Redesigning a minibinder against alkyl hydroperoxide reductase C

The starting design was a 64-residue minibinder that rested its first and third helices against alkyl hydroperoxide reductase C, a peroxide-reducing enzyme. All structures and effects on binding described here are computed predictions, plausible perhaps, but not measured.

Target sequence: MSLIGTEVQPFRAQAFQSGKDFFEVTEADLKGKWSIVVFYPADFSFVCPTELEDVQKEYAELKKLGVEVYSVSTDTHFVHKAWHENSPAVGSIEYIMIGDPSQTISRQFDVLNEETGLADRGTFIIDPDGVIQAIEINADGIGRDASTLINKVKAAQYVRENPGEVCPAKWEEGGETLKPSLDIVGKI

Starting design: QPPSLAEMEAEILALFVKRGKGPSDPEEDEAELRGFLERGEITEVMYRRALALYREYKRQAAAR

Predicted structure:
């Protein structure tokens, strides 16, 4: 059963973010603005740093769109800090890194491998009401392309801002026809 | 102001990942890691994780 259209349920976890003391994140932090939650299996692994660095490359544009980014693994926030300090790729990350050692977040999002205690490679786009709008889950070896998140977020924001409206067939068929007003956070 | 167990575990994990990438002596490194476990400075779960990561990085370093 898909989690699309469901609201994120209560959770409480500690997080690391570069330049800050550790702090608590709850489901309430996912309300009032758009959020992307990026699950990955483990800190200090060979593959996860490249995907997380790829998300960082899009972070400035995501912030301009009003989106906050959270990564999640079942490692503690202490391990996140140590990884950030000891990996060049991870050391560039500015977004929030949530520790899920209790596995409750990973289980709620249906990405927990119960045999290993590690999260699958899942990416969730969540609206300001805490409702899941888009999900991508990749098998091992299939890297995520963070550049695709920009268009998904813009589409999700447009649909939310225009209730009862679908992108007209002609608009969607026009390719880059997401209206510039959906892409522009500032006025001319 | 002594570090918590979780903080010590994270620091020790990072240390042994770094050692695995370098030229240090595996016999001495693994003995040191076992010492952290015996002194209660890491849990058995973290010991096994650190050891597995250490050995994998050592294998990769040897392969160039």
């Amino acid at each position: 059963m898909s989690l699309i259209g469901t609201e994120v349920q209560p959770f409480r976890a500690q997080a690391f973010q570069s330049g800050k003391d550790f702090f608590e994140v709850t489901e309430a932090d996912l309300k009032g603005k758009w959020s992307i939650v990026v699950f990955y299996p483990a800190d200090f692994s060979f593959v996860c740093p490249t995907e997380l660095e790829d998300v960082q490359k899009e972070y400035a544009e995501l912030k301009k769109l009003g989106v906050e980014v959270y990564s999640v693994s079942t490692d503690t926030h202490f391990v996140h800090k140590a990884w950030h300090e000891n990996s060049p790729a991870v050391g560039s990350i500015e977004y929030i890194m949530i520790g899920d050692p209790s596995q409750t977040i990973s289980r709620q999002f249906d990405v927990l491998n119960e045999e290993t205690g590690l999260a699958d490679r899942g990416t969730f786009i969540i609206d300001p009401d805490g409702v899941i709008q888009a999900i991508e889950i990749n098998a091992d070896g299939i890297g995520r392309d963070a550049s695709t998140l920009i268009n998904k977020v813009k589409a999700a924001q447009y649909v939310r801002e225009n209730p009862g409206e679908v992108c007209p067939a002609k608009w969607e068929e026009g390719g880059e026809t997401l209206k510039p007003s959906l892409d522009i956070v500032g006025k001319i | 102001q002594p570090p918590s167990l979780a903080e010590m575990e994270a620091e020790i994990l990072a240390l042994f990942v770094k050692r695995g990438k370098g030229p240090s002596d595996p016999e001495e490194d693994e003995a040191e890691l076992r010492g952290f476990l015996e002194r209660g400075e890491i849990t058995e779960v973290m010991y096994r994780r650190a050891l597995a990561l250490y050995r994998e990085y050592k294998r990769q370093a040897a392969a160039r």

On the binder's helix 1, Ala6, Glu7 and Ala10 lay against target Phe78, Ala10 and Leu13 met target Val79, and Leu13, Ala14 and Val17 covered target Phe44. On helix 3, Arg49 formed a salt bridge with target Asp75 and a hydrogen bond to the backbone of target Asp43. Further along that helix, Tyr57 hydrogen-bonded to the backbone of target Phe44, while Glu56 and Gln60 leaned on target Phe46. Each round made one or more replacements in the working design, the best binder up to that point, and was judged against it.

Round 1. Due to R39N, the predicted interaction was severely undermined. Binder Arg39, on helix 2, had no stable contact with the target, yet with asparagine there the binder could not be placed reliably. The contacts do not explain this, although asparagine favors helices less than arginine does and may have unsettled the fold. The replacement was dropped.

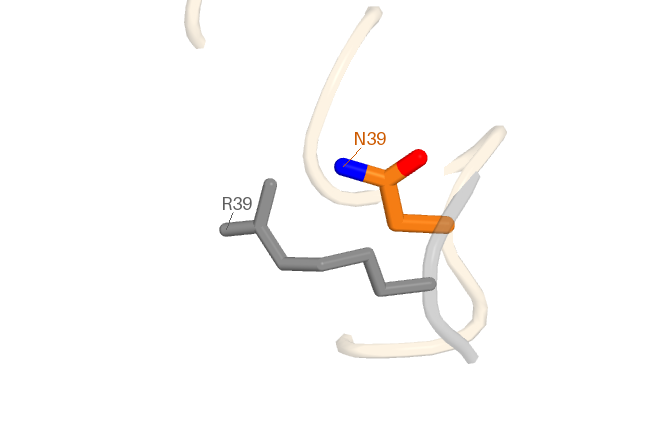
The R39N site, with the old side chain in gray and the new in orange; target residues, blue in close-ups, are too distant to appear here. The close-ups each come from a single predicted structure, whose polar contacts are dashed; the text goes by what most predictions agree on, which may be fewer bonds.

Round 2. A14I, compared with the working design, was predicted to reduce affinity for the target. Binder Ala14 had touched target Phe44, and isoleucine kept that contact while also reaching target Asn86. Meanwhile, binder Arg49 traded its hydrogen bond to the backbone of target Asp43 for one to target Thr74. The extra bulk may have shifted the binder, gaining a local contact at a cost elsewhere. Alanine stayed.

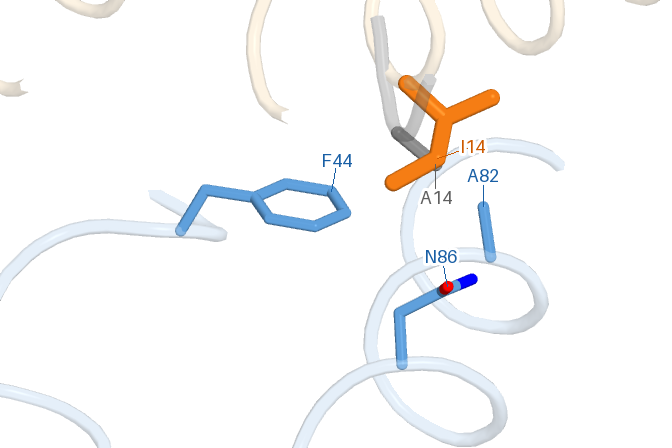
A14I beside target Phe44, Ala82 and Asn86.

Round 3. In silico, the E7R variant's affinity was on par with that of the working design. Glutamate and arginine both lay against target Phe78 from helix 1. Since reversing the charge made little difference, the ring probably relied on the aliphatic stretch that both side chains offer. The binder kept Glu7.

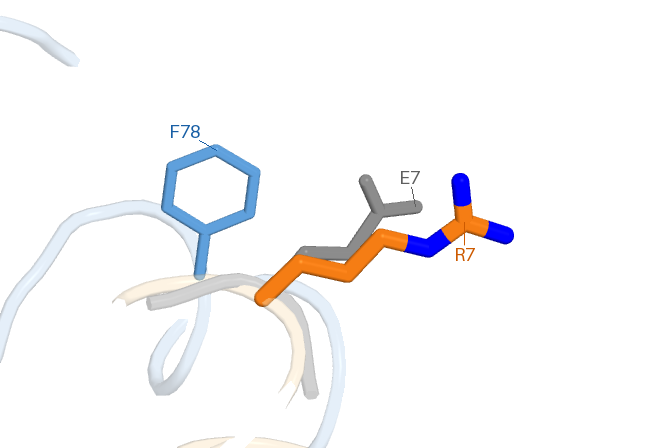
E7R beside target Phe78.

Round 4. Consider E7D/A14L/Y57L. It badly hurt predicted binding and was discarded. No dependable complex emerged in place of the old contacts with target Phe78 and Phe44. In the binder, aspartate shortened the reach of position 7, leucine enlarged position 14, and the loss of Tyr57 removed a hydroxyl able to bond to the target backbone. Any of these could have contributed.

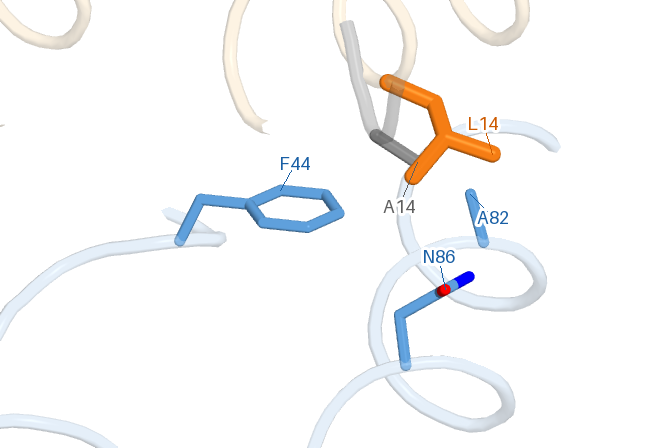
A14L with target Phe44, Ala82 and Asn86.

Round 5. Due to A6E/R49Y/Q60E, the modelled interaction was greatly weakened. The binding arrangement became uncertain. Tyrosine could not reproduce the salt bridge from binder Arg49 to target Asp75, and the glutamates put negative charge at positions that had faced target Phe78 and Phe46. This round could not separate those effects, and none of the replacements was kept.

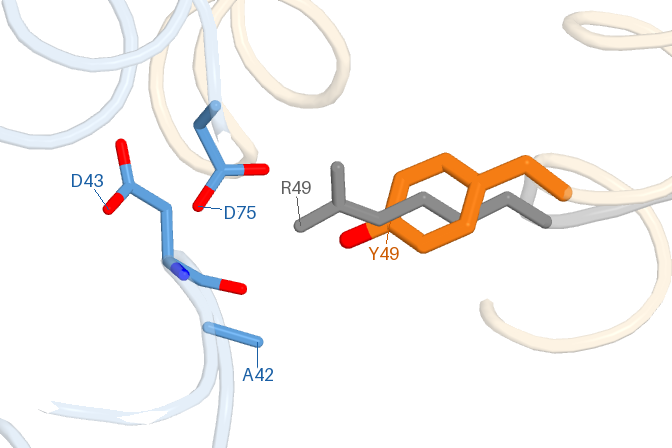
R49Y, laid onto the earlier design's pose, with target Ala42, Asp43 and Asp75.

Round 6. A50I, compared with the working design, was predicted to enhance affinity. Neither alanine nor isoleucine at this helix 3 position made a lasting target contact, so the interface offered no direct explanation. A larger hydrophobic side chain may have improved the binder's own packing next to Arg49. Ile50 entered the working design.

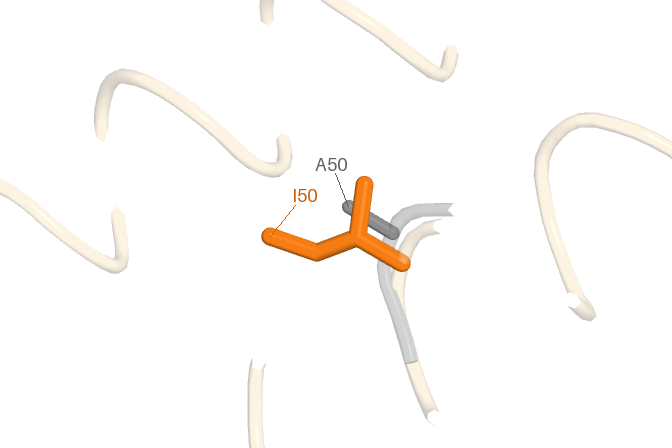
A50I, with no target residue near enough to be drawn.

Round 7. In silico, the A10I variant's affinity declined sharply relative to the working design. Binder Ala10 had fitted against target Phe78 and Val79, whereas the variant found no convincing placement. A space suited to a methyl group probably could not accept a larger, branched side chain, however hydrophobic. Alanine was retained.

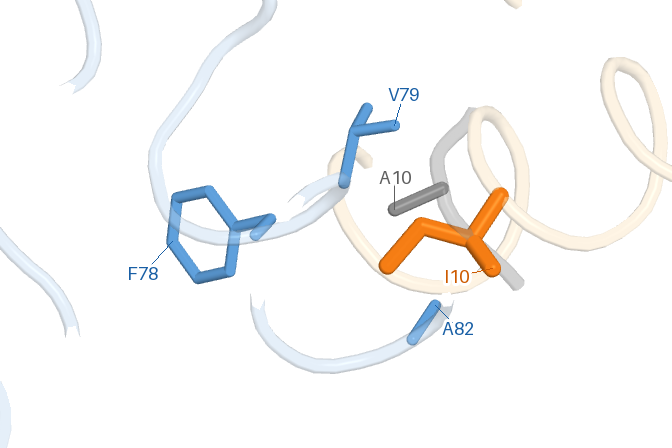
A10I with target Phe78, Val79 and Ala82.

Round 8. Next came Q60R. It helped predicted binding and was carried forward. Both glutamine and arginine, near the end of helix 3, rested on target Phe46. Arginine's long chain and flat, positively charged tip suit an aromatic ring, so a cation–π interaction was a plausible reason for the gain.

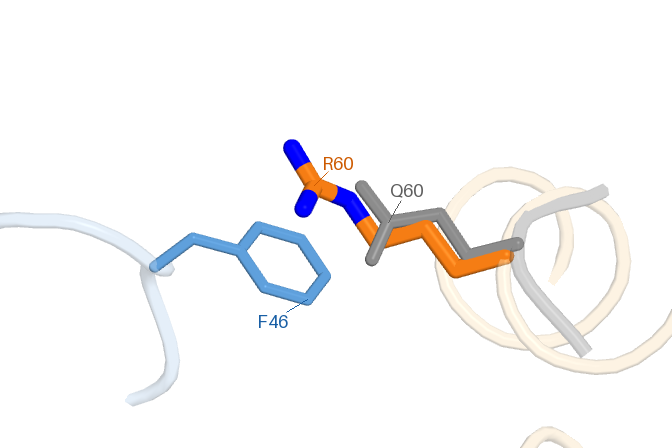
Q60R beside target Phe46.

Round 9. Due to R49M, the predicted interaction was deeply undermined. Binder Arg49 had engaged both target Asp75 and the backbone of target Asp43, and with methionine the complex was no longer well defined. Methionine is long but has no charge or side-chain hydrogen-bond donor, which suggested that those polar links anchored the binder. Arginine remained.

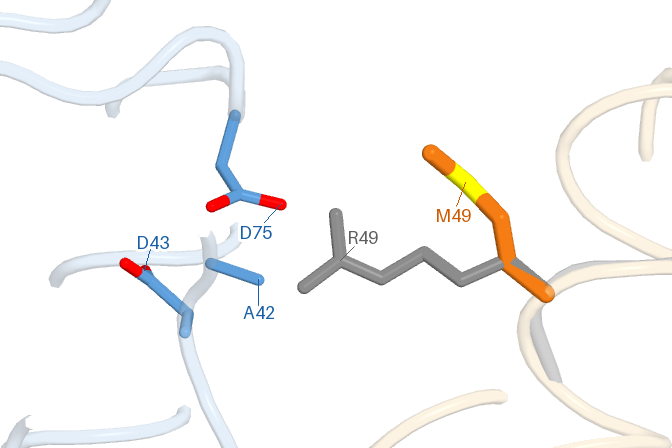
R49M, superimposed on the earlier design's pose, with target Ala42, Asp43 and Asp75.

Round 10. A6E/E56Q/R60E, compared with the working design, was expected to reduce affinity. Binder position 6 still met target Phe78, positions 56 and 60 still met target Phe46, and binder Ala14 regained a lapsed contact with target Phe44. Touching the same partners was evidently not enough. Reversing the charge at position 60 may have removed an attraction to the ring, but that replacement was not tested alone. The set was rejected.

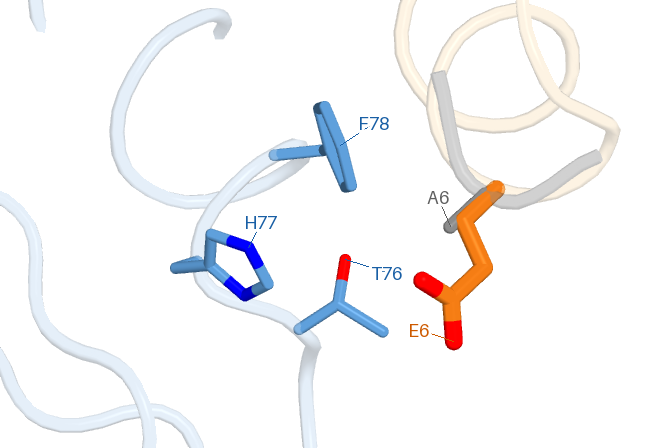
A6E with target Thr76, His77 and Phe78.

Round 11. In silico, the Q1S/A6P/G20A variant's affinity improved over the working design. Binder Pro6 lay against target Phe78, as alanine had, while positions 1 and 20 had no persistent target contact before or after. Proline is often tolerated near the start of a helix and packs well against aromatic rings, and alanine generally stabilizes a helix relative to glycine. No single replacement could be credited, and all three were adopted.

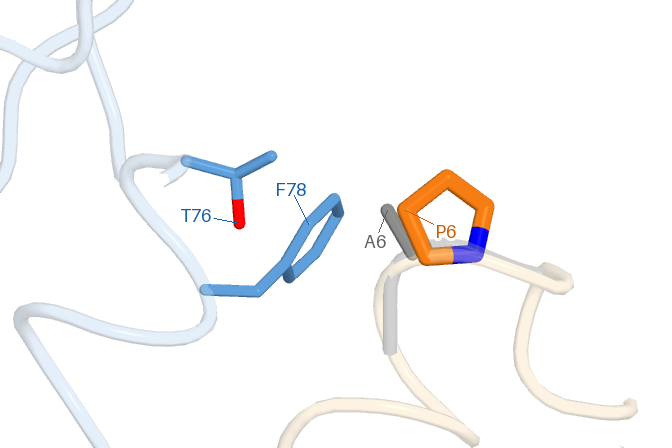
A6P with target Thr76 and Phe78.

Round 12. Consider E7W. It hurt predicted binding and was not kept. Tryptophan touched target Phe78, as glutamate had, but binder Leu13 lost its contact with target Val79. Whereas flexible arginine had been tolerated here, the broad, rigid indole may have nudged helix 1 out of position.

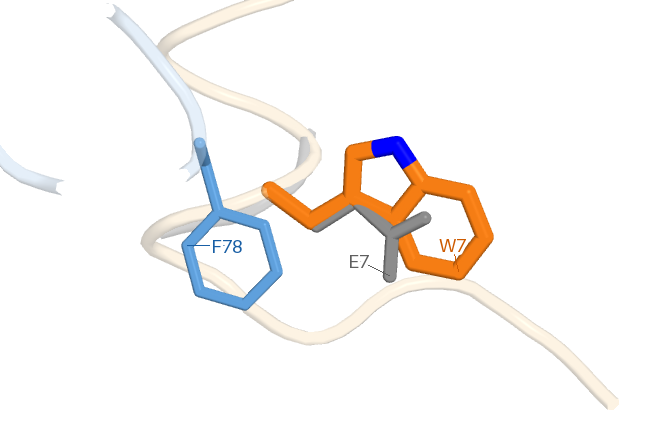
E7W beside target Phe78.

Round 13. With V45H, the modelled interaction was essentially undisturbed. Neither valine nor histidine at this helix 3 position engaged the target consistently, which probably explained the tolerance for such different side chains. The working design kept valine.

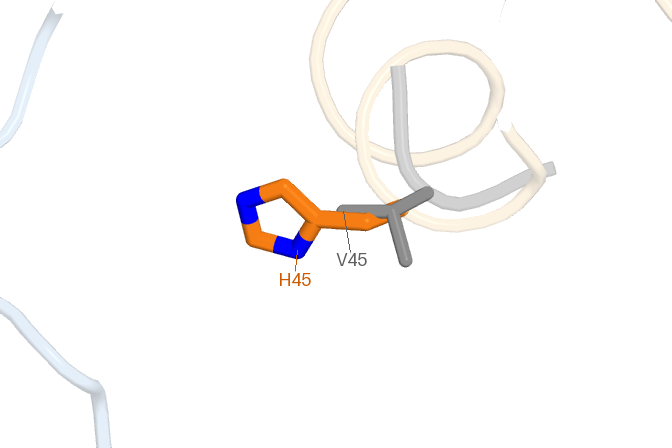
V45H, with no target residue close enough to show.

Round 14. E41D, compared with the working design, was predicted to roughly preserve affinity. The replacement shortened a side chain in a binder loop while conserving its charge, and neither version held a contact with the target. It was not adopted.

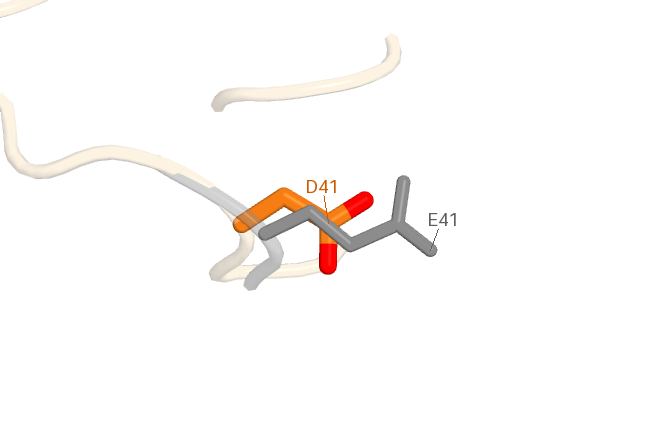
E41D, with no target residue within drawing distance.

Round 15. In silico, the M8R/F36Y/E41D variant's affinity was about level with that of the working design. These binder positions, in helix 1, helix 2 and a loop respectively, made no sustained target contact in either design. The combination apparently left the binding face intact, and the working design was unchanged.

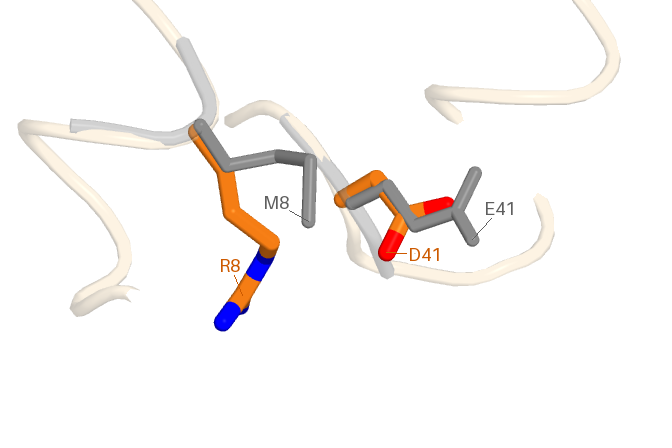
M8R and E41D, with no target residue near enough to appear.

Round 16. Next came S4F/L13I/Y57F. It greatly harmed predicted binding and was set aside. Binder Ser4, in a loop, had only grazed target Phe78, but Leu13 had spanned target Phe44 and Val79, and Tyr57 had both bonded to the backbone of target Phe44 and touched target Phe46. The variant had no trustworthy bound position. Losing the tyrosine hydroxyl, moving the branch point at position 13 and adding bulk at position 4 were all possible causes.

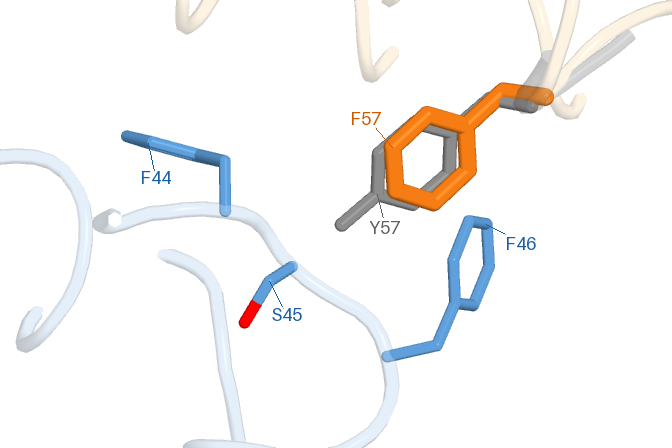
Y57F with target Phe44, Ser45 and Phe46.

Round 17. Due to P6N/A10F/R60Y, the predicted interaction was severely weakened. The replaced residues had contacted target Phe78, Val79 and Phe46 between them, and the variant could not be seated with any certainty. Crowding by binder Phe10 would agree with the result for A10I, although the loss of Pro6 and Arg60 may also have mattered. None of the three was kept.

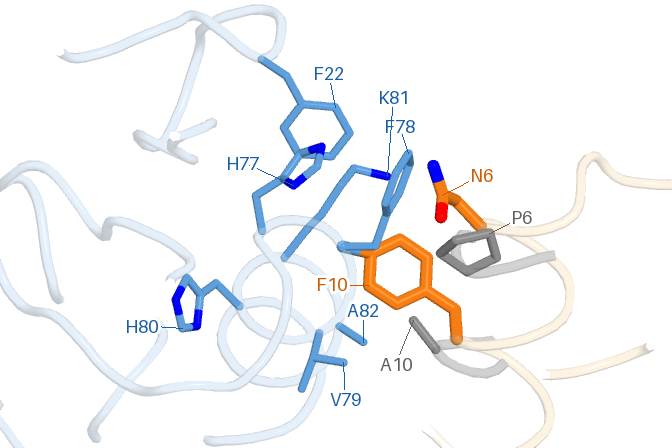
A10F and P6N with nearby target residues, including Phe22, Phe78, Val79 and Ala82.

The best design overall was the one reached in round 11, carrying Q1S/A6P/G20A/A50I/Q60R. It was predicted to bind far better than the starting design, and its interface was modelled with confidence.

Final design: SPPSLPEMEAEILALFVKRAKGPSDPEEDEAELRGFLERGEITEVMYRRILALYREYKRRAAAR

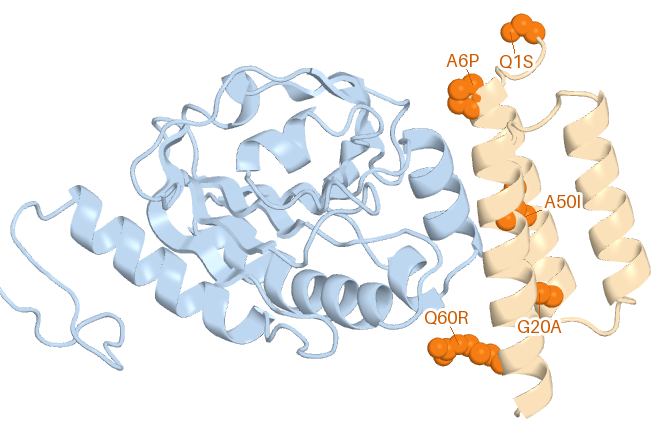
The whole final complex, with the target in pale blue, the binder in pale orange and the side chains that differ from the start as orange spheres.

The predictions favored a binder that covered the target's Phe44, Phe46, Phe78 and Val79 while keeping its polar links to the neighboring loops. On binder helix 1, this meant a small alanine at position 10, alanine rather than isoleucine at 14, and a flexible side chain of either charge at 7. Leu13 and Val17 supplied hydrophobic cover, and Pro6 met target Phe78, though proline was favored only as part of a group. On helix 3, the predictions favored Arg49 for target Asp75 and the Asp43 backbone, Ile50 despite its lack of direct contact, and Arg60 against target Phe46, where binder Glu56 also rested. Binder Tyr57 appeared worth keeping for its bond to the target backbone, although it was never replaced alone. The changes to avoid, by these predictions, were added bulk at binder positions 10 and 14, tryptophan at 7, loss of the arginine at 49 and, even away from the interface, asparagine at 39.